Supplementary Note: Sequence edits in a nanobody against a phage tail assembly chaperone

The target is a phage tail assembly chaperone from Kaistia.

Target sequence: MATREDPDEATRFVWDAFWCLTTDRPVGFATGPIPWTAIDRFAIRHRLDDADSFERFHALIRAMDSTYLDHLEREREKARKDQPHNGNA

Starting nanobody, numbered sequentially along the chain: QVQLQESGGGLVQPGGSLRLSCAASGDIDSILGLGWYRQSPGKQRELVATILSRGVKFHVYSVKGRFTISRENAKNAWYLQMNSLKPEDTGVYYCHAFFYDGRESWGQGTQVTVSS

Predicted structure:
């Protein structure tokens, strides 16, 4: 009964992992996806090292990342509508 | 800000069904994903299912085939349909939202008890 509302690391693990991993994506003119190797290294460190656990973790992180990148792309499309130049990034 | 309001918990017999609901109000467009977590007696709080704003769904293996997360966009409501309930599903179930800016919100939790 005592500490029910504070999530422990297992409860928030996947989302905390996603947010931590956002710093590992390639940085440059375009925002890239979180690298596979970063996801793998994070999973190993947190003992998600059997195939089923890793596959679920990886799928979740990839889906979260794709959803996040889609959001960023929509924000860029809004900015682009003010500038009719359609350059490749 | 987003407020989460949960409903649907209760006492049910093994093999029974419950539907949990989570209503969200406020800045709904800021939600990256919404999920259901549970805390079973003697265990840490764990993910049960999540649905991302683009509609991708995930369920943990222990509930796959029995529980289904869904979203009703017109009502800004999320559901966890729980079928074939077992005593080990007993616990407090929490609605959880993760936002594009890295912040989170939690519901109050609702007790689900499956009597053996």
């Amino acid at each position: 009964m005592a500490t029910r509302e504070d999530p422990d690391e297992a409860t928030r693990f996947v989302w905390d992992a996603f947010w931590c991993l956002t710093t590992d994506r390639p940085v440059g003119f375009a925002t890239g996806p979180i690298p596979w190797t970063a996801i793998d290294r994070f999973a190993i460190r947190h003992r998600l090292d059997d195939a089923d656990s890793f596959e679920r973790f990886h799928a979740l992180i990839r889906a979260m990342d794709s959803t996040y990148l889609d959001h960023l792309e929509r924000e860029r499309e809004k900015a682009r509508k003010d500038q009719p130049h359609n350059g490749n990034a | 800000q987003v407020q989460l309001q949960e409903s649907g918990g209760g006492l049910v017999q093994p093999g029974g069904s419950l539907r949990l609901s989570c209503a969200a109000s406020g800045d709904i467009d800021s939600i990256l994903g919404l999920g259901w977590y549970r805390q079973s007696p003697g265990k840490q709080r764990e993910l049960v299912a999540t649905i991302l704003s683009r509609g991708v769904k995930f369920h943990v293996y222990s509930v796959k085939g029995r529980f289904t997360i869904s979203r009703e966009n017109a009502k800004n409501a999320w559901y966890l349909q729980m079928n074939s309930l077992k005593p080990e599903d007993t616990g407090v179930y929490y609605c959880h939202a993760f936002f594009y800016d890295g912040r989170e919100s939690w519901g109050q939790g609702t007790q689900v008890t499956v009597s053996s």

All structures and binding changes given here are computed by a model; none has been measured.

Mutant 1. The edits are phenylalanine 98 to tyrosine and tyrosine 100 to tryptophan, made in the starting design. The mutant is predicted to bind much more weakly, and the starting design stays the best so far. In that design, the binder's Phe98 lies against the target's Trp15 and Trp19, while its Tyr100 covers the target's Thr67, Tyr68 and His71. The model places neither new side chain reliably. Both are larger than the ones they replace, so crowding is a possible cause.

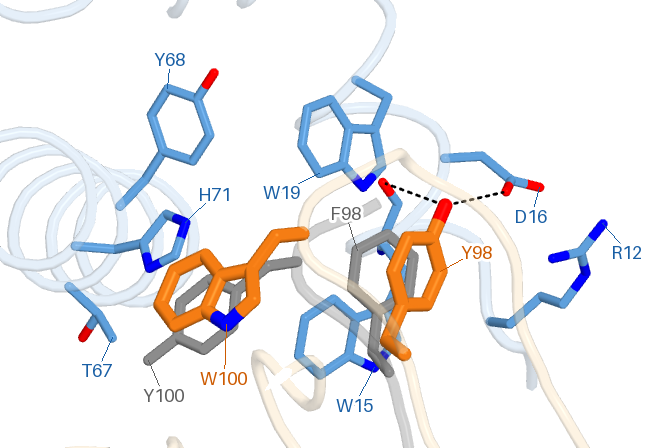
Phenylalanine 98 to tyrosine and tyrosine 100 to tryptophan, with old side chains in gray, new ones in orange and target residues, including Trp15, Trp19, Tyr68 and His71, in blue. In every panel, a dashed line is a polar contact in that particular model; the text counts only contacts that most of the models share.

Mutant 2. Here histidine 96 becomes leucine and tyrosine 100 becomes serine. Binding is predicted to be much weaker than in the best design so far, which is kept. The binder's His96 sits against the target's Trp15, and Tyr100 against Thr67, Tyr68 and His71. No dependable contacts are modelled for the replacements. Serine has no aromatic ring to offer Tyr68 and His71, which may contribute, but the two edits cannot be separated.

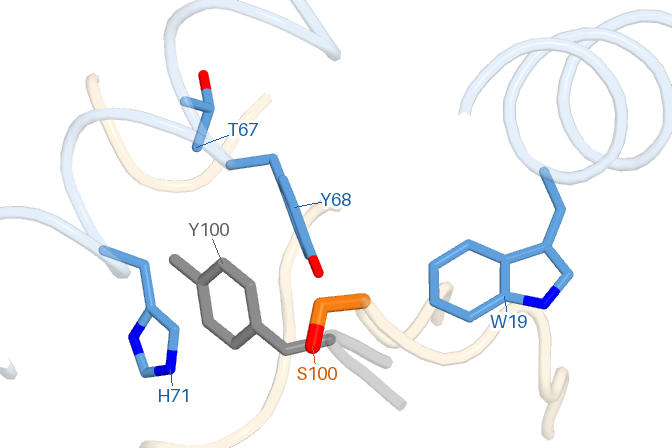
Tyrosine 100 to serine, laid onto the earlier design's pose, near target residues Trp19, Thr67, Tyr68 and His71.

Mutant 3. Leucine 32 to tyrosine is combined with phenylalanine 58 to leucine. The mutant is predicted to bind about as tightly as the best design so far, and is not carried forward. The binder's Leu32 contacts the target's Trp15, Phe18, Thr67 and Tyr68; Tyr32 keeps these, adds Trp19 and Met64, and hydrogen-bonds to the backbone of Met64. Phe58 covers Ala59, Leu60 and Ala63, whereas Leu58 only grazes Leu60. The pose also shifts, and the binder's Tyr100 loses Thr67. Gains at 32 perhaps offset losses at 58.

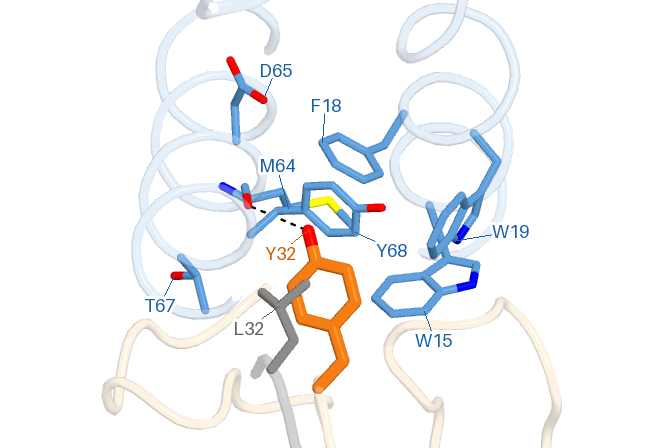
Leucine 32 to tyrosine, near target residues Trp15, Phe18, Trp19, Met64, Thr67 and Tyr68.

Mutant 4. The edits are leucine 32 to glutamate and arginine 54 to valine. Predicted binding is much weaker, so the best design so far is unchanged. Before the edits, the binder's Leu32 nestles among Trp15, Phe18, Thr67 and Tyr68 of the target, and its Arg54 reaches Thr67 and forms a salt bridge with Asp70. Neither replacement has a trustworthy modelled position. Glutamate would bring a negative charge into a largely aromatic patch, a likely though unisolated cause.

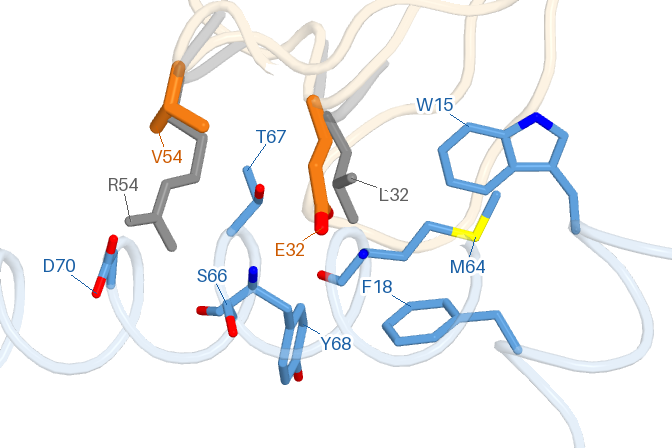
Leucine 32 to glutamate and arginine 54 to valine, laid onto the earlier design's pose, near target residues Trp15, Phe18, Thr67, Tyr68 and Asp70.

Mutant 5. Phenylalanine 58 to leucine returns, now with glycine 102 to valine. This pair is predicted to bind much more weakly than the best design so far, which stands. The binder's Phe58 covers Ala59, Leu60 and Ala63 of the target, and Gly102 lightly brushes Trp19. The new contacts are too uncertain to read. Since Leu58 appears without such a loss in mutant 3, the added bulk of Val102 beside Trp19 is a suspect, but the different partner edits prevent a firm assignment.

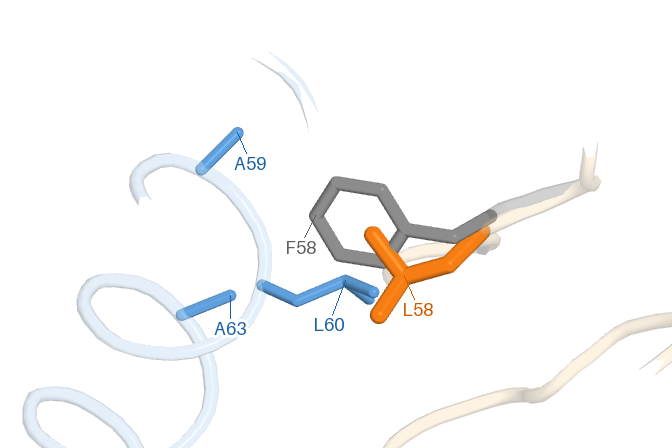
Phenylalanine 58 to leucine, laid onto the earlier design's pose, near target residues Ala59, Leu60 and Ala63.

Mutant 6. Leucine 32 is changed to isoleucine and serine 53 to asparagine. The result is much weaker predicted binding, and the best design so far remains in place. The binder's Leu32 touches the target's Trp15, Phe18, Thr67 and Tyr68, while Ser53 makes only slight contact with Thr67. The model gives no reliable arrangement for either new residue. Isoleucine is as greasy as leucine but branches differently, so shape may matter here; the contacts do not show which edit is responsible.

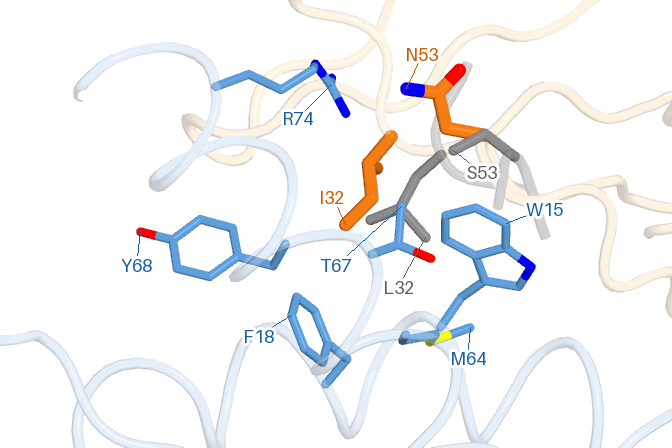
Leucine 32 to isoleucine and serine 53 to asparagine, near target residues Trp15, Phe18, Met64, Thr67, Tyr68 and Arg74.

Mutant 7. This one carries tyrosine 100 to leucine and glutamate 104 to glutamine. It is predicted to bind much more weakly, leaving the best design so far as it was. The binder's Tyr100 lies on Thr67, Tyr68 and His71 of the target. Glu104 forms a salt bridge with the target's Arg12 but also sits near the like-charged Asp16. The mutant's own contacts are unresolved. Neutral glutamine cannot keep the salt bridge, and leucine lacks tyrosine's ring; either loss could contribute.

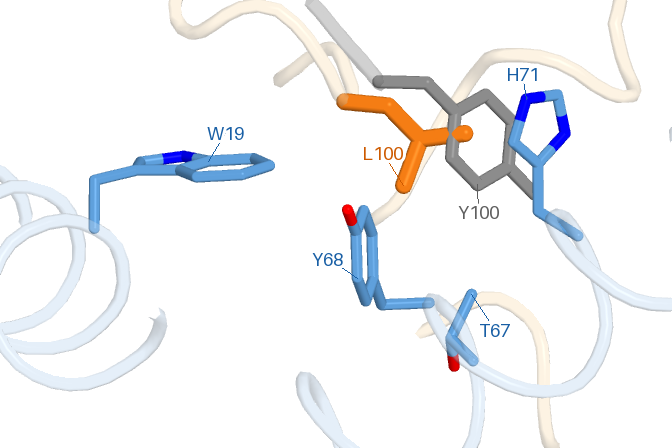
Tyrosine 100 to leucine, near target residues Trp19, Thr67, Tyr68 and His71.

Mutant 8. Leucine 32 to isoleucine is paired with phenylalanine 58 to methionine. Predicted binding is weaker than in the best design so far, though not drastically, and neither edit is kept. Leu32 of the binder meets Trp15, Phe18, Thr67 and Tyr68 of the target, and Phe58 meets Ala59, Leu60 and Ala63. Where the new side chains settle is unclear in the model. Methionine is greasy but not aromatic, so it may cover this surface less well than phenylalanine.

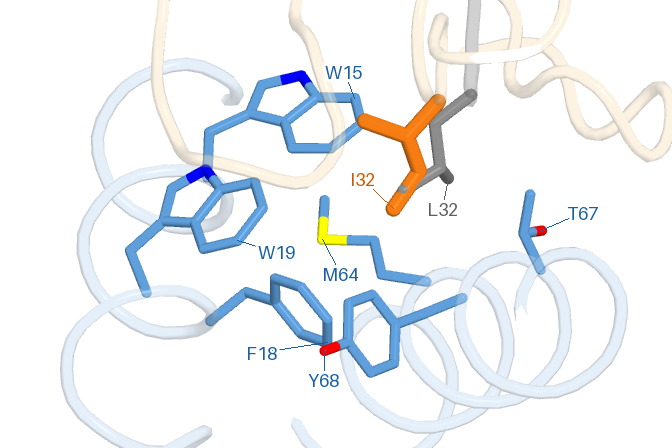
Leucine 32 to isoleucine, near target residues Trp15, Phe18, Trp19, Met64, Thr67 and Tyr68.

Mutant 9. The edits are phenylalanine 58 to methionine and tyrosine 100 to asparagine. The mutant is predicted to bind much more weakly, and the best design so far is retained. At stake are the binder's Phe58 contacts with Ala59, Leu60 and Ala63, and its Tyr100 contacts with Thr67, Tyr68 and His71. No replacement contact can be trusted. Asparagine is small and polar, and probably a poor substitute for an aromatic ring beside Tyr68.

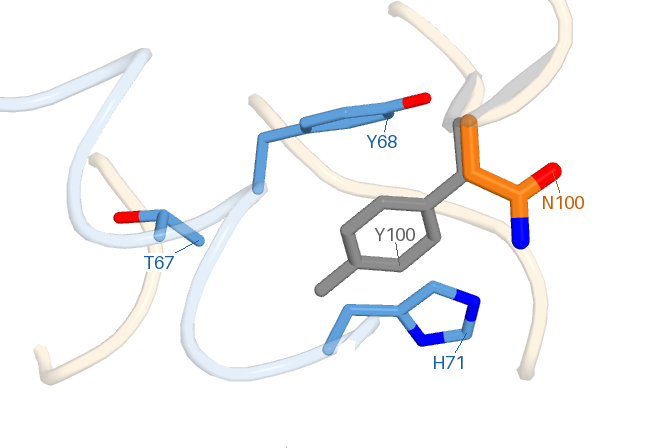
Tyrosine 100 to asparagine, laid onto the earlier design's pose, near target residues Thr67, Tyr68 and His71.

Mutant 10. Phenylalanine 98 to valine joins tyrosine 100 to arginine. Again binding is predicted to be much weaker, and the best design so far does not change. The binder's Phe98 rests on the target's Trp15 and Trp19, and Tyr100 on Thr67, Tyr68 and His71. The mutant's interface is not confidently modelled. Arginine puts a positive charge where an aromatic ring had been, which may be unfavorable, though Val98 could share the blame.

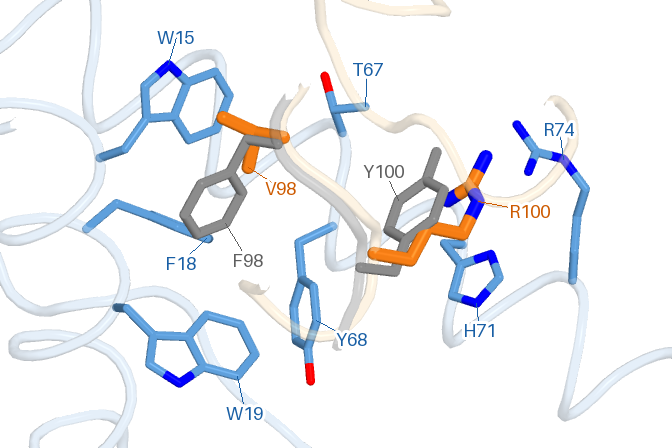
Tyrosine 100 to arginine and phenylalanine 98 to valine, laid onto the earlier design's pose, near target residues Trp15, Trp19, Thr67, Tyr68 and His71.

Mutant 11. Here leucine 52 becomes tyrosine and serine 53 becomes lysine. The pair is predicted to bind much more weakly than the best design so far, which is kept. The binder's Leu52 fits against Trp15, Ala63 and Met64 of the target; its neighbor Ser53 just reaches Thr67. The model cannot place the new side chains with confidence. Both are considerably larger than the originals, so a lack of room is a reasonable inference.

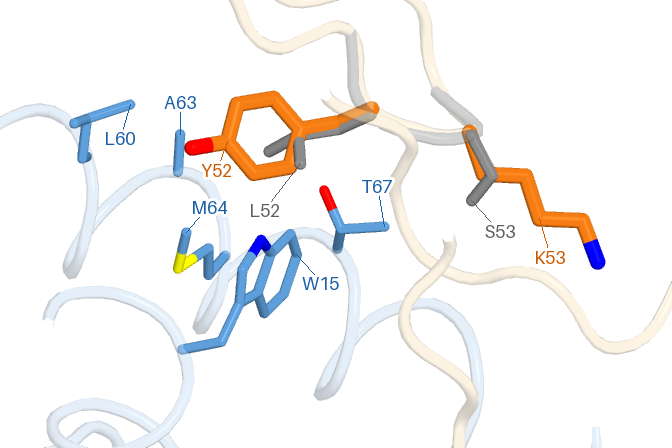
Leucine 52 to tyrosine and serine 53 to lysine, laid onto the earlier design's pose, near target residues Trp15, Leu60, Ala63, Met64 and Thr67.

Mutant 12. A single edit, tyrosine 100 to glutamine, is made. It is predicted to bind much more weakly, and the best design so far stays. With nothing else changed, the loss belongs to this position. The binder's Tyr100 contacts the target's Thr67, Tyr68 and His71, and no reliable contacts replace these. Glutamine can hydrogen-bond but has no ring, so losing aromatic contact with Tyr68 and His71 is the likely cause.

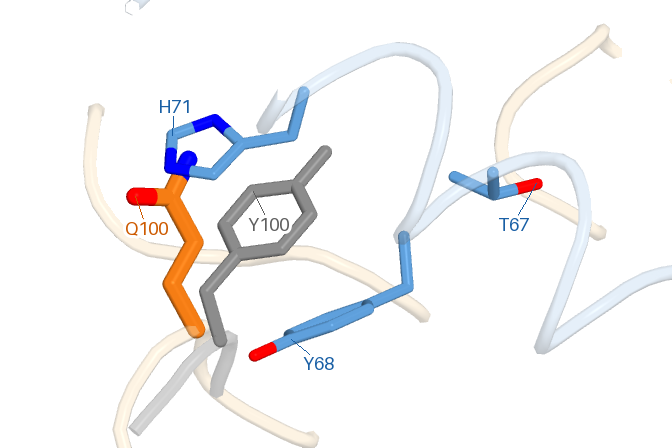
Tyrosine 100 to glutamine, laid onto the earlier design's pose, near target residues Thr67, Tyr68 and His71.

Mutant 13. Serine 53 is changed to alanine and phenylalanine 99 to leucine. The mutant is predicted to bind more tightly, and both edits are carried forward in a new best design so far. Their own contacts hardly explain this: the binder's residue 53 still only skims the target's Thr67, and residue 99 has no lasting target contact before or after. Elsewhere, the binder's Gln44 gains a hydrogen bond to Arg12 and its Arg54 gains one to Ser66. Which edit helps is unknown.

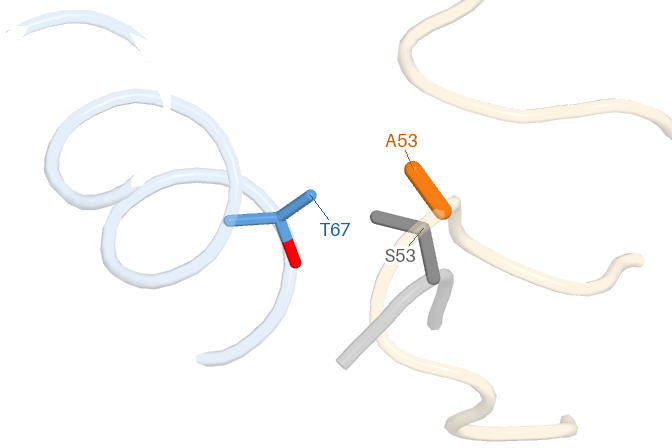
Serine 53 to alanine, near target residue Thr67.

Mutant 14. Glycine 33 to arginine and leucine 52 to isoleucine are added to the new best design. Binding is predicted to be much weaker, and neither edit is kept. The binder's Gly33 passes close to the target's Trp15, while Leu52 fits against Trp15, Ala63 and Met64. The new contacts are not dependable. Arginine is long and charged where glycine has no side chain at all, so it may disturb the fit around Trp15.

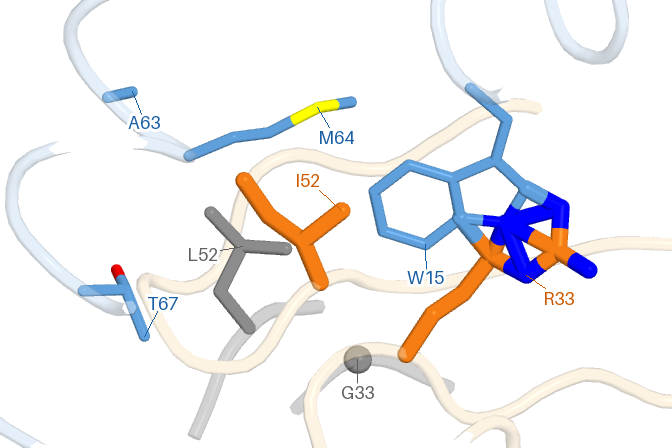
Leucine 52 to isoleucine and glycine 33 to arginine, near target residues Trp15, Ala63, Met64 and Thr67.

Mutant 15. The edits are alanine 53 to glutamine and phenylalanine 98 to isoleucine. Predicted binding is weaker, so the best design so far is unchanged. The binder's Gln53 lightly touches Thr67 and Arg74 of the target, and Ile98 still reaches both Trp15 and Trp19. Glu104 gains a salt bridge with Arg12 and Leu32 gains Trp19, but Leu32 loses Phe18, Phe58 loses Ala59, and Gln44 loses its hydrogen bond to Arg12. These scattered losses may outweigh the gains.

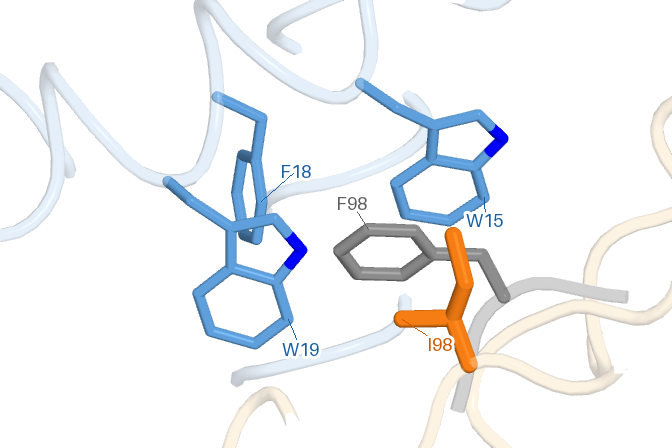
Phenylalanine 98 to isoleucine, near target residues Trp15, Phe18 and Trp19.

Mutant 16. Arginine 54 to serine is the only edit. It is predicted to bind more tightly, and it joins the best design so far. The binder's Arg54 touches Ser66, Thr67 and Asp70, with a hydrogen bond to Ser66 and a salt bridge with Asp70. Ser54 gives these up for a compact contact and hydrogen bond with the target's Thr67, and Phe58 loses Ala59. The new hydrogen bond may help, but the contacts do not explain why it outweighs a salt bridge.

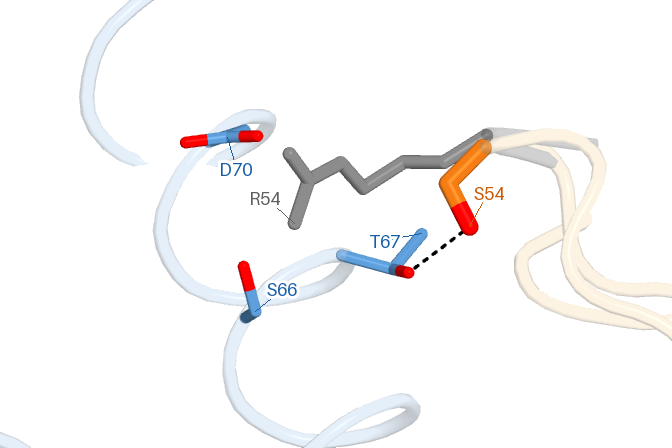
Arginine 54 to serine, near target residues Ser66, Thr67 and Asp70.

Mutant 17. Lysine 57 becomes threonine and phenylalanine 98 becomes alanine. The predicted binding is about equal to that of the best design so far, and the edits are not carried forward. Residue 57 of the binder has no steady target contact in either version. Ala98 keeps the target's Trp15 but gives up Trp19, which the binder's Leu32 now reaches. That exchange may be why shrinking the side chain costs little.

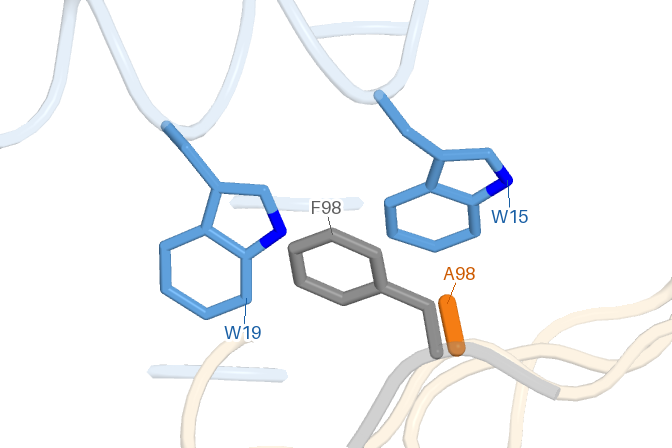
Phenylalanine 98 to alanine, near target residues Trp15 and Trp19.

Mutant 18. Histidine 96 to tyrosine is tried alone. The mutant is predicted to bind more weakly, and the best design so far holds. The binder's Tyr96 still lies against the target's Trp15, as His96 does. Glu104 gains a salt bridge with Arg12 and moves out of range of Asp16, yet Leu32 loses Phe18. The larger tyrosine may fit poorly beside Phe98, but the contacts alone do not settle the matter.

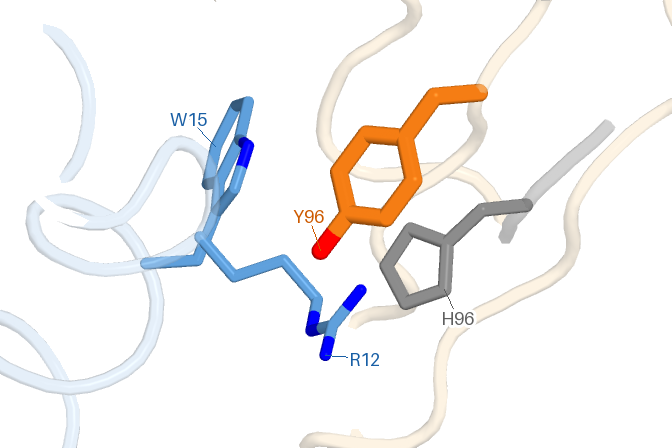
Histidine 96 to tyrosine, near target residues Arg12 and Trp15.

Mutant 19. Histidine 96 to tyrosine is now combined with phenylalanine 98 to glycine. Together they are predicted to bind more tightly, and both enter the best design so far. The binder's Tyr96 stays on the target's Trp15 and adds a hydrogen bond to Trp19, while Gly98 merely brushes both tryptophans. Elsewhere, Glu46 forms a salt bridge with Arg12 and Leu47 reaches Trp15. As Tyr96 alone is unfavorable, Gly98 makes the difference in its presence, perhaps by freeing space.

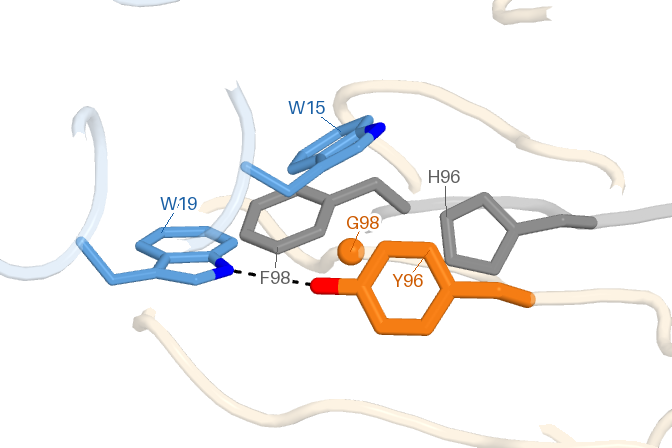
Phenylalanine 98 to glycine and histidine 96 to tyrosine, near target residues Trp15 and Trp19.

The best design overall is mutant 19, which carries alanine 53, serine 54, tyrosine 96, glycine 98 and leucine 99. It is predicted to bind much more tightly than the starting design, with moderate confidence in its modelled interface.

Final sequence: QVQLQESGGGLVQPGGSLRLSCAASGDIDSILGLGWYRQSPGKQRELVATILASGVKFHVYSVKGRFTISRENAKNAWYLQMNSLKPEDTGVYYCYAGLYDGRESWGQGTQVTVSS

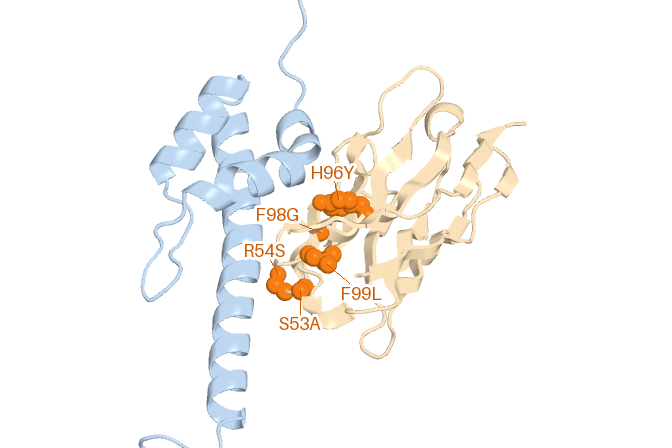
The whole final complex, with the target in pale blue, the binder in pale orange and the side chains that differ from the start as orange spheres.

This target presents a helical surface rich in aromatic and greasy residues, centered on Trp15, Phe18, Trp19, Leu60, Met64 and Tyr68, with Arg12 at its edge. The predictions favor tyrosine at binder position 100: all six replacements accompany much weaker predicted binding, although only glutamine is tested alone. They also favor greasy side chains at 32, 52 and 58. Leucine suits 32 and 52, and phenylalanine suits 58; tyrosine at 32 with leucine at 58 is about neutral, while the other substitutions at these positions appear only in losing pairs. Position 53 seems to want a small residue, since asparagine, lysine and glutamine all occur in weaker mutants, but each has a partner edit. At 54, compact, polar serine is preferred to arginine. Positions 96 and 98 should be chosen together: tyrosine at 96 is favored with glycine at 98, not with phenylalanine there. At the edge, Glu46 offers a charge suited to Arg12, though no edit tests it. The predictions advise against replacing the ring at 100, and give weaker, unisolated warnings against a negative charge at 32 and added bulk at 33, 53 or 102.